Target, an L,D-transpeptidase family protein from Streptomyces: MVVYGDHRDSPDSTLVLYQKRGTLWQQSGSWPSHNGKQGWTTNHREGDERSPVGVFTLSDAGGFLEDPGTRFPYTQDDETFISPYYWDEAHWHDFDYVIAIDYNRLRGTRPDDPTRPLGQSKGGGIWLHVDHEDGTLGCVSVPESAMEYLLRTLDPKDKPVIVMGDRAHLRL

Starting minibinder, 70 residues: MGRLKLEFVDINDNKVKSYTFIKERKDDTIQVKVINDDDEDDYETKDFKDYEEAIFFFIDFAKKLEEKEQ

This is the structural model for those sequences.
Amino acid sequence: MVVYGDHRDSPDSTLVLYQKRGTLWQQSGSWPSHNGKQGWTTNHREGDERSPVGVFTLSDAGGFLEDPGTRFPYTQDDETFISPYYWDEAHWHDFDYVIAIDYNRLRGTRPDDPTRPLGQSKGGGIWLHVDHEDGTLGCVSVPESAMEYLLRTLDPKDKPVIVMGDRAHLRL
Amino acid sequence: MGRLKLEFVDINDNKVKSYTFIKERKDDTIQVKVINDDDEDDYETKDFKDYEEAIFFFIDFAKKLEEKEQ
């Protein structure tokens, strides 16, 4: 899949799912998305509120809600996958479904595993999650129906990959 | 030029494997240099007709690397 950020400093993006049939890549889905509130960076740091530009694998899923029928390893945890209680009501469903983006994390672990192989200062916990109609702290958010579709459709055996960044960076 | 990074963590010894994609528009094509960050002499260069073909190459490259780890 590819996340096309509108501009370097924009929180607005579009997520497009591609599937290869023979030698041909075909679009099979497209959704409005949000990324980091400050936009995009090629040098992500803890707290910068930017989404990392790069090529990442997808390996592990989880969420507040029960497994929607995914082939990903799925961790259901109604204590971990909740928004902070002092956040707006709009965030209450953010973590109903999560797919970890493999930025500065140990693959094969639950999405909330705190291990940072590149170090803590480079940040982490970059997820695909449910949209709250505003920019994120670095994650990528899509409609809840898109998260359900992705979880039911993606197969770890196909080695799913996400390419993400601003349109200028991706179209250079 | 654009720079994208692909990073794995080897679960056996917690070592990071990473590759850097450097892409540059040249005339009517997109040139991509793929560098193994652990050995900068281990690189390859490919040309694509447009940015979409380069993006699909990044996806295919990452998938191929993951298959080799199995």
């Amino acid at each position: 899949m590819v996340v096309y950020g509108d501009h370097r400093d924009s929180p607005d993006s579009t997520l497009v799912l591609y599937q290869k049939r023979g030698t041909l890549w075909q679009q099979s889905g497209s959704w409005p998305s949000h990324n980091g509130k400050q936009g995009w960076t090629t040098n992500h740091r803890e707290g910068d509120e930017r989404s990392p530009v790069g090529v990442f694998t997808l390996s592990d899923a989880g969420g507040f809600l029960e497994d929607p029928g995914t082939r990903f390893p799925y961790t259901q945890d109604d204590e971990t996958f909740i928004s902070p209680y002092y956040w707006d009501e709009a965030h209450w469903h953010d973590f109903d479904y999560v797919i970890a983006i493999d930025y500065n994390r140990l693959r094969g672990t639950r999405p909330d595993d705190p291990t940072r192989p590149l170090g803590q200062s480079k940040g982490g916990g970059i997820w695909l999650h449910v949209d709250h109609e505003d920019g994120t702290l670095g994650c990528v958010s899509v409609p809840e129906s898109a998260m359900e579709y992705l979880l039911r459709t993606l197969d770890p055996k196909d080695k799913p990959v996400i390419v993400m960044g601003d349109r200028a960076h991706l179209r250079l | 030029m654009g720079r994208l990074k692909l990073e794995f963590v080897d679960i056996n010894d917690n070592k990071v494997k990473s590759y850097t994609f450097i892409k540059e528009r040249k005339d009517d094509t997109i040139q991509v240099k793929v560098i193994n960050d652990d050995d900068e002499d281990d690189y390859e260069t490919k040309d694509f007709k447009d940015y979409e073909e380069a993006i699909f190459f990044f996806i295919d490259f990452a998938k191929k690397l993951e298959e080799k780890e199995q």

Every structure and binding outcome below is a computed prediction, and nothing was measured.

## Round 1: R25->S

R25->S is predicted to be tolerated, with affinity essentially unchanged. In this model neither arginine nor serine at this position in the binder's second strand keeps a stable contact with the target, which probably explains the indifference. Nearby, binder K23 loses its packing against target L170 at no evident cost. The starting design remains the parent.

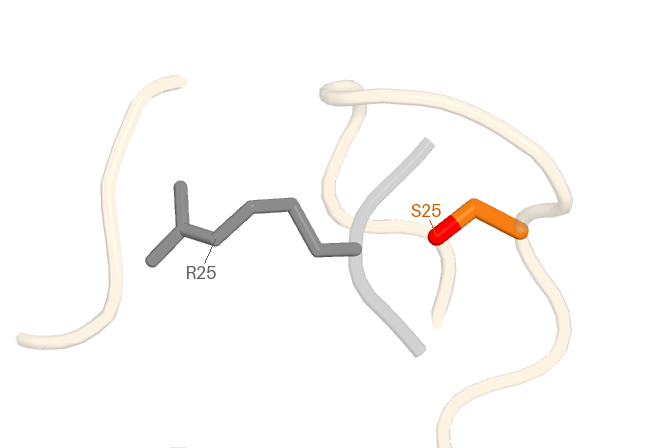
R25->S, with the parent overlaid on the new pose, the old side chain in gray and the new one in orange; target residues, blue in the close-ups, are too distant to appear here. Dashes in these pictures mark polar contacts in a single prediction; only those that persist from model to model count as bonds in the text.

## Round 2: F21->Y/A62->P

With F21->Y/A62->P, predicted affinity decreases sharply. In the parent, F21 on the second strand lies against target V55, and A62 in the helix against target V161. The variant cannot be placed reliably on the target, so its contacts are unknown. Proline may distort the helix, and the tyrosine hydroxyl may sit poorly beside a valine, but the effects cannot be separated. Neither mutation is kept.

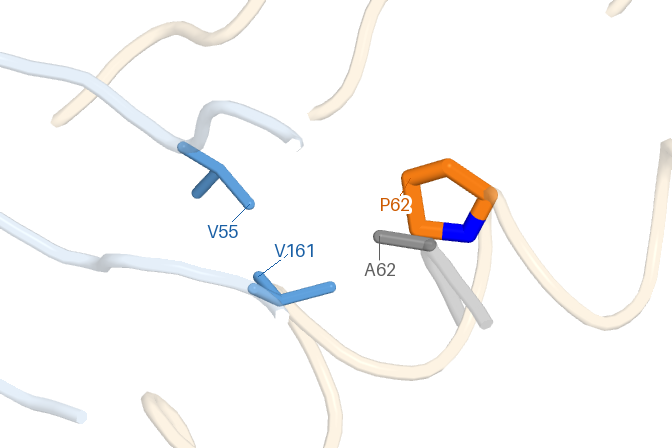
A62->P, with the variant superimposed on the parent's pose beside target V55 and V161.

## Round 3: M1->R/K23->L

The calculation strongly disfavors M1->R/K23->L, and the parent stands. The binder's first residue is peripheral, grazing target L172 as methionine and R171 as arginine. Binder K23, however, hydrogen-bonds to the backbone of target H169 and L170, which a leucine side chain cannot do, and L23 finds no lasting contact. The binder also shifts, breaking the backbone hydrogen bond between its K5 and target V55. Loss of a lysine anchor is a plausible cause, although K23->L is not tested alone.

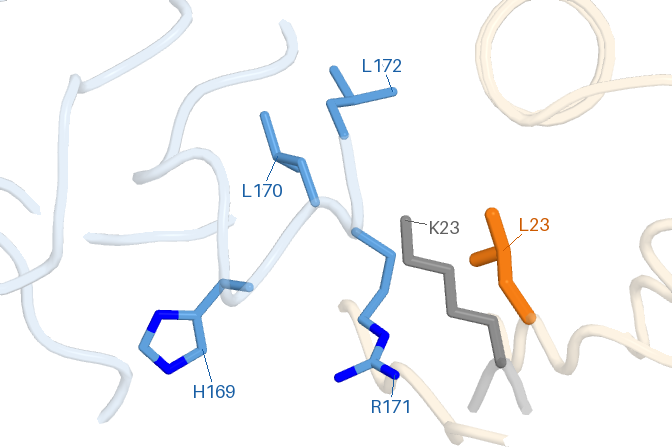
K23->L beside target H169, L170, R171 and L172.

## Round 4: E66->Q

Predicted affinity increases with E66->Q. Near the end of the binder's helix, the glutamate rests against target T57 and K159 and forms a salt bridge with R107. Glutamine keeps that packing, meets R107 through a hydrogen bond instead, and adds a hydrogen bond to the backbone of K159. An amide can donate as well as accept hydrogen bonds, and that versatility appears to be worth more here than a negative charge. This variant becomes the parent.

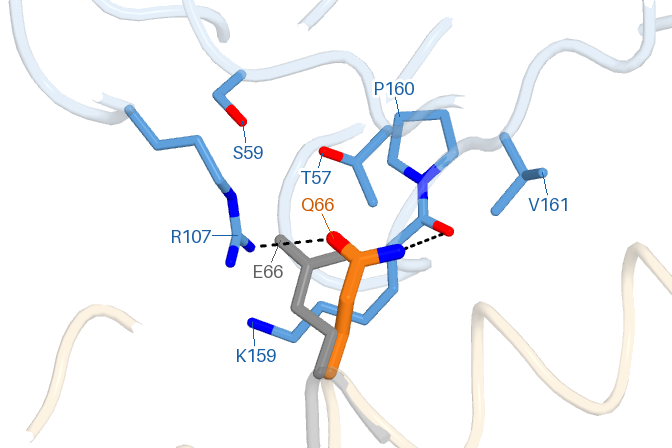
E66->Q among target residues including T57, R107 and K159.

## Round 5: I11->M/A62->F

I11->M/A62->F scores far below the parent and is dropped. Binder loop position 11 lies against target R107 with either side chain. The larger change is in the helix, where A62 touches only target V161, while phenylalanine also reaches target V55, F56 and T57. Binder F21 meanwhile loses its contact with V55. The ring may be crowding a space that suits a small residue, though a contribution from the methionine cannot be excluded.

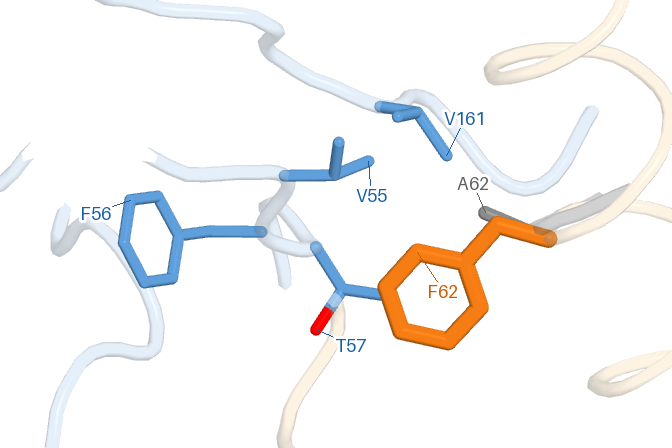
A62->F with target V55, F56, T57 and V161.

## Round 6: E52->N

The E52->N variant is expected to be a weaker binder than the parent. E52, early in the binder's helix, only brushes target Y18, and the shorter, neutral asparagine has no persistent partner. Farther away, the salt bridge from binder E69 to target R107 disappears, while binder V9 and I11 gain backbone hydrogen bonds to that arginine. These mixed changes do not clearly explain the result. E52 is retained.

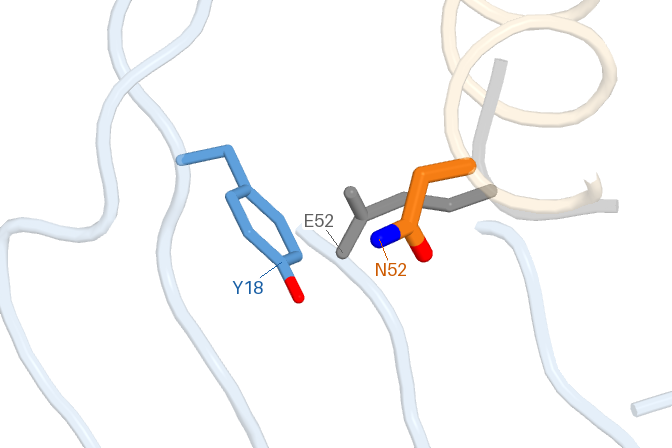
E52->N near target Y18.

## Round 7: F8->V/K63->L

F8->V/K63->L is predicted to be highly damaging. On the binder's first strand, valine still contacts target R107, as phenylalanine does in the parent. In the helix, leucine preserves the packing of K63 against target W25 and K159 but gives up its hydrogen bonds to the backbone of D158 and K159. As in round 3, a lysine that engages the target backbone is replaced by a purely nonpolar residue. That may account for the decline, but so may the smaller side chain at position 8. Both mutations are discarded.

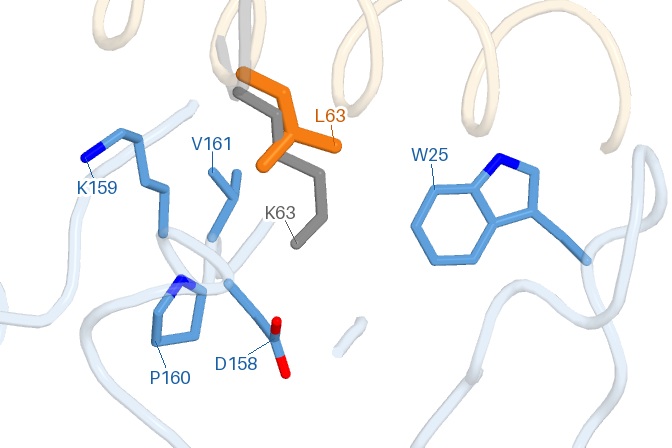
K63->L with target W25 and the stretch from D158 to V161.

## Round 8: L6->E/Y51->A

A large decrease in predicted affinity follows L6->E/Y51->A, so the parent is unchanged. L6 on the binder's first strand sits against target V55, whereas glutamate leaves that contact and only skims V53, G54 and H169. In the helix, alanine at position 51 still touches target R171, though with much less surface to offer than tyrosine. A charge beside a hydrophobic patch and the removal of an aromatic ring could each be costly.

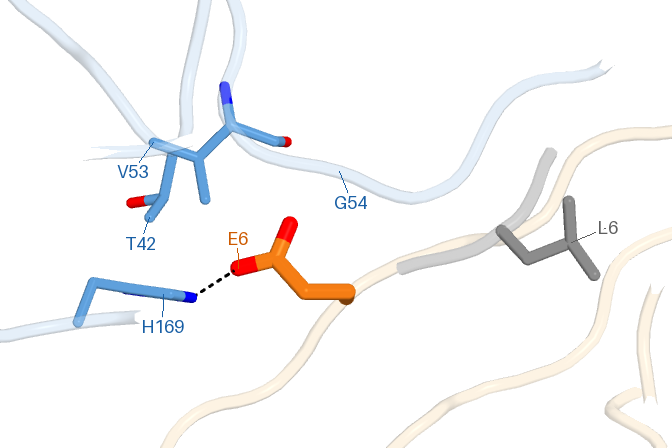
L6->E, with the parent overlaid on the new pose, near target T42, V53, G54 and H169.

## Round 9: V9->N

V9->N is disfavored by the calculation. The valine, on the binder's first strand, nestles against L106 and P117 in the target's loops. Asparagine loses both and makes only glancing contact with target L118. Because the two side chains are fairly close in size, the result suggests that this patch prefers a nonpolar partner. The parent keeps V9.

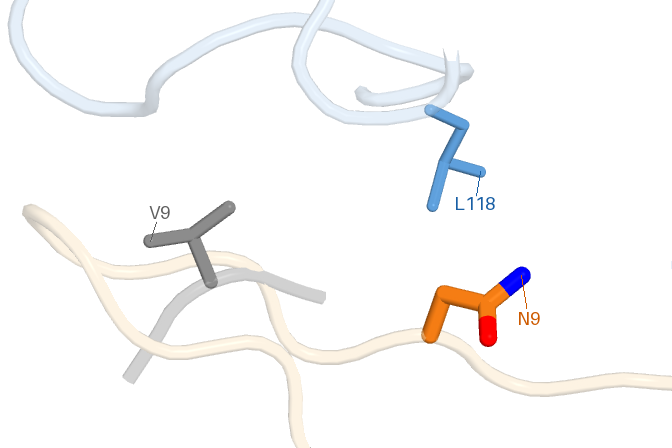
V9->N near target L118, with the parent superimposed on the new pose.

## Round 10: K5->D

On its own, K5->D scores far below the parent and is not carried forward. The main chain of binder K5 hydrogen-bonds to the main chain of target V55, tying the binder's first strand to a target strand. With aspartate, that bond is gone and no stable contact replaces it. The side chain's influence is presumably indirect: aspartate is a poor strand former and also reverses the charge, and either property could unsettle the pairing.

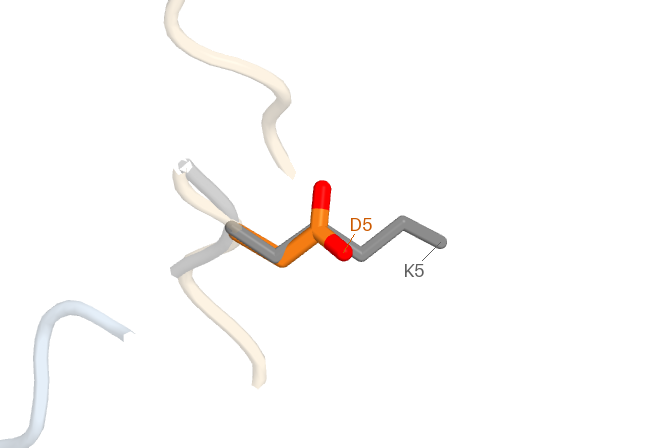
K5->D, with no target residue near enough to be shown.

## Round 11: I55->Y/F58->E

Predicted affinity decreases with I55->Y/F58->E, both in the binder's helix. Tyrosine trades the isoleucine's contact with target V163 for contacts with V2 and Y4. Position 58 stays at the fringe of target V55 and V163, but now brings a charge to these nonpolar residues. Binder D60 also loses its hydrogen bond to target W25, and binder K23 its bond to the H169 backbone. The added bulk, the charge or both may disturb how the helix sits. The parent is retained.

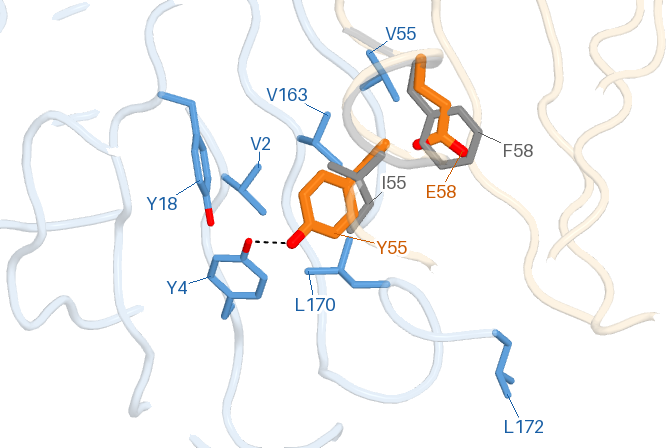
I55->Y/F58->E with target residues including V2, Y4, V55 and V163.

## Round 12: A62->Y

A62->Y is expected to give a much weaker binder and is rejected. Like phenylalanine in round 5, tyrosine extends beyond target V161 to V55, F56 and T57, and binder F21 again loses its hold on V55. Binder K63 also comes away from target W25. Here the mutation is isolated, which supports the inference that position 62 has too little room for an aromatic ring. Touching more of the target need not help if existing packing is displaced.

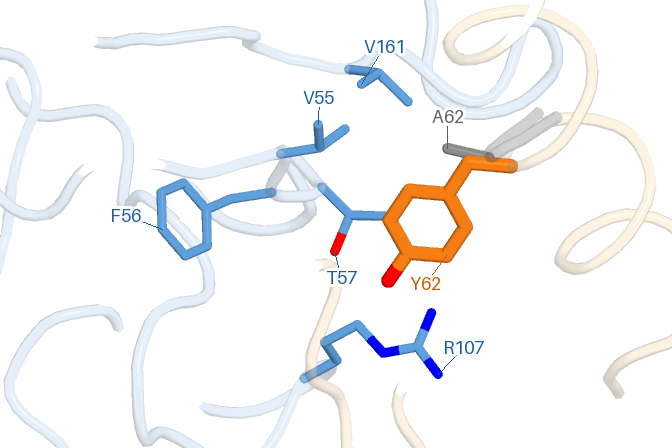
A62->Y with target V55, F56, T57, R107 and V161.

## Round 13: Y51->K/Q66->E

Y51->K/Q66->E is heavily disfavored by the calculation. In the parent, Y51 lies against target R171, and Q66 hydrogen-bonds to target R107 and the K159 backbone. No dependable binding geometry emerges for the variant. Restoring E66 undoes the gain of round 4, and a lysine next to R171 may add charge repulsion, but the share of each is unknown. The parent stays as it is.

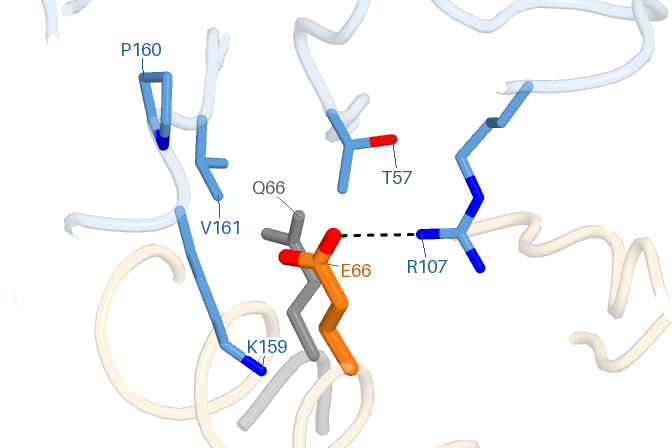
Q66->E with target T57, R107, K159, P160 and V161.

## Round 14: L6->F/F58->M

L6->F/F58->M is predicted to be advantageous. On the binder's first strand, phenylalanine keeps the leucine's contact with target V55 and extends to T57. In the helix, methionine settles against V55, which F58 only grazes. Binder L4 also moves from target L170 to V53, G54 and V55. The larger strand residue and the more flexible helix residue may together fit this hydrophobic patch more closely, though neither is tested alone. Both mutations join Q66 in the new parent.

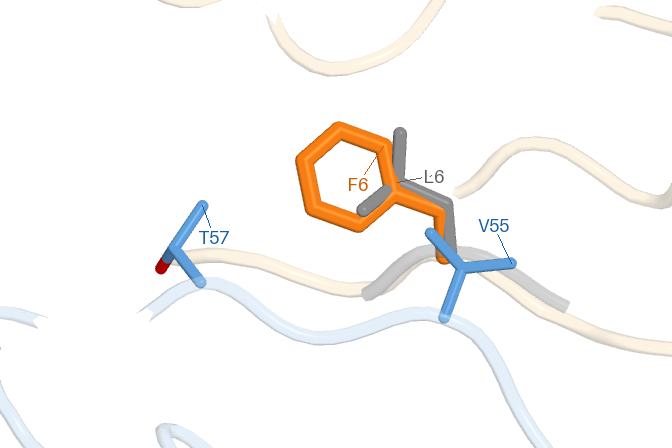
L6->F beside target V55 and T57.

## Round 15: F6->L/Y51->F

F6->L/Y51->F scores about level with the parent, which is kept. Binder L6 holds target V55 but not T57, and F51 retains the tyrosine's contacts with target Y4 and R171 but not L170. Hydrogen bonds from binder E52, D60 and Q66 to target Y18, W25 and R107, respectively, also disappear without an evident penalty. Unless the mutations offset each other, neither the ring at position 6 nor the hydroxyl at position 51 seems essential when M58 is present.

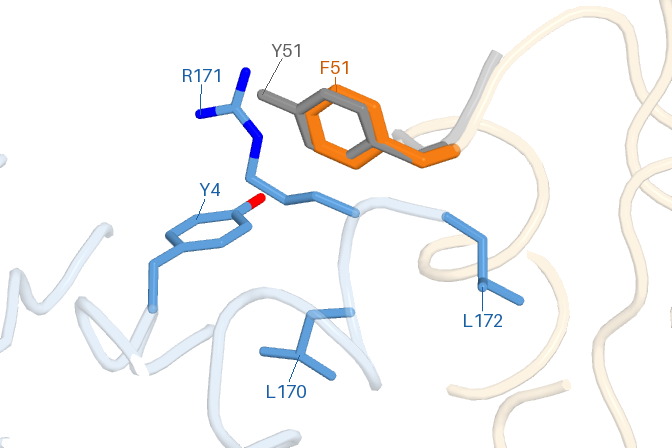
Y51->F with target Y4, L170, R171 and L172.

## Round 16: I11->V

I11->V leaves predicted affinity about where it is. Both side chains make only marginal contact with target R107 from a binder loop, so removing a methyl group probably changes little at the interface. The parent keeps I11.

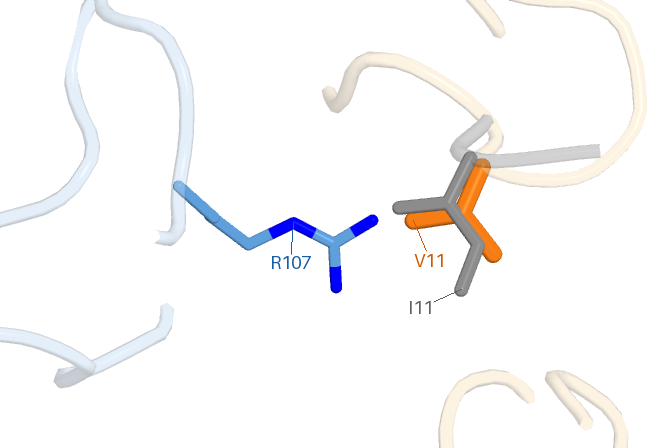
I11->V near target R107.

## Round 17: F21->S

F21->S is predicted to be severely damaging and is not adopted. From the binder's second strand, phenylalanine reaches target V55, while the small, polar serine makes no sustained contact. Binder L4 also loses target V53 and G54. New interactions, including a salt bridge from binder E24 to target R171, do not compensate. The ring likely completes the hydrophobic cluster around V55 and may also support the binder's own fold.

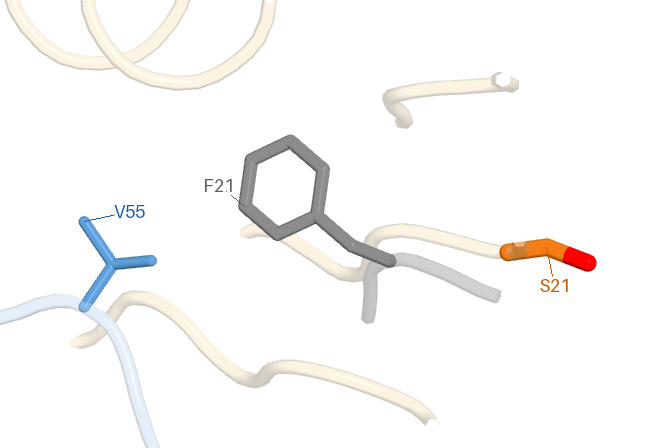
F21->S beside target V55.

## The resulting design

The best design is that of round 14, which carries L6->F/F58->M/E66->Q. It scores far above the starting design, and its interface is predicted with confidence.

Final sequence: MGRLKFEFVDINDNKVKSYTFIKERKDDTIQVKVINDDDEDDYETKDFKDYEEAIFFMIDFAKKLQEKEQ

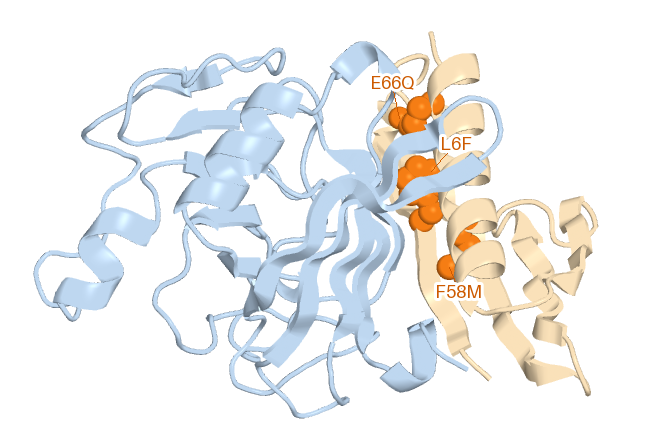
The final complex, with the target in pale blue, the binder in pale orange and the mutated side chains F6, M58 and Q66 as orange spheres.

The predictions favor a binder that pairs a strand with the backbone of target V55, as K5 does, and surrounds that valine with nonpolar side chains: L4, phenylalanine or leucine at 6, F21 and M58. Binder V9 supplies a nonpolar partner for target L106 and P117. Along the binder's helix, I55, F56 and I59 cover the surface formed by target Y4, Y18, W25, V161 and V163, with an aromatic residue apparently preferred at 51 and a small one, alanine, at 62.

Around this core, the favored designs hydrogen-bond to the target backbone through lysines at binder positions 23 and 63, keep glutamate at 52, and present glutamine rather than glutamate at 66 to target R107 and K159. Binder positions 11 and 25 tolerate valine and serine, respectively. Single mutations argue against aspartate at 5, asparagine at 9 or 52, serine at 21 and a bulky ring at 62. With less certainty, paired mutations argue against acidic residues at 6 or 58, leucine in place of the anchoring lysines, alanine or lysine at 51, and proline within the helix.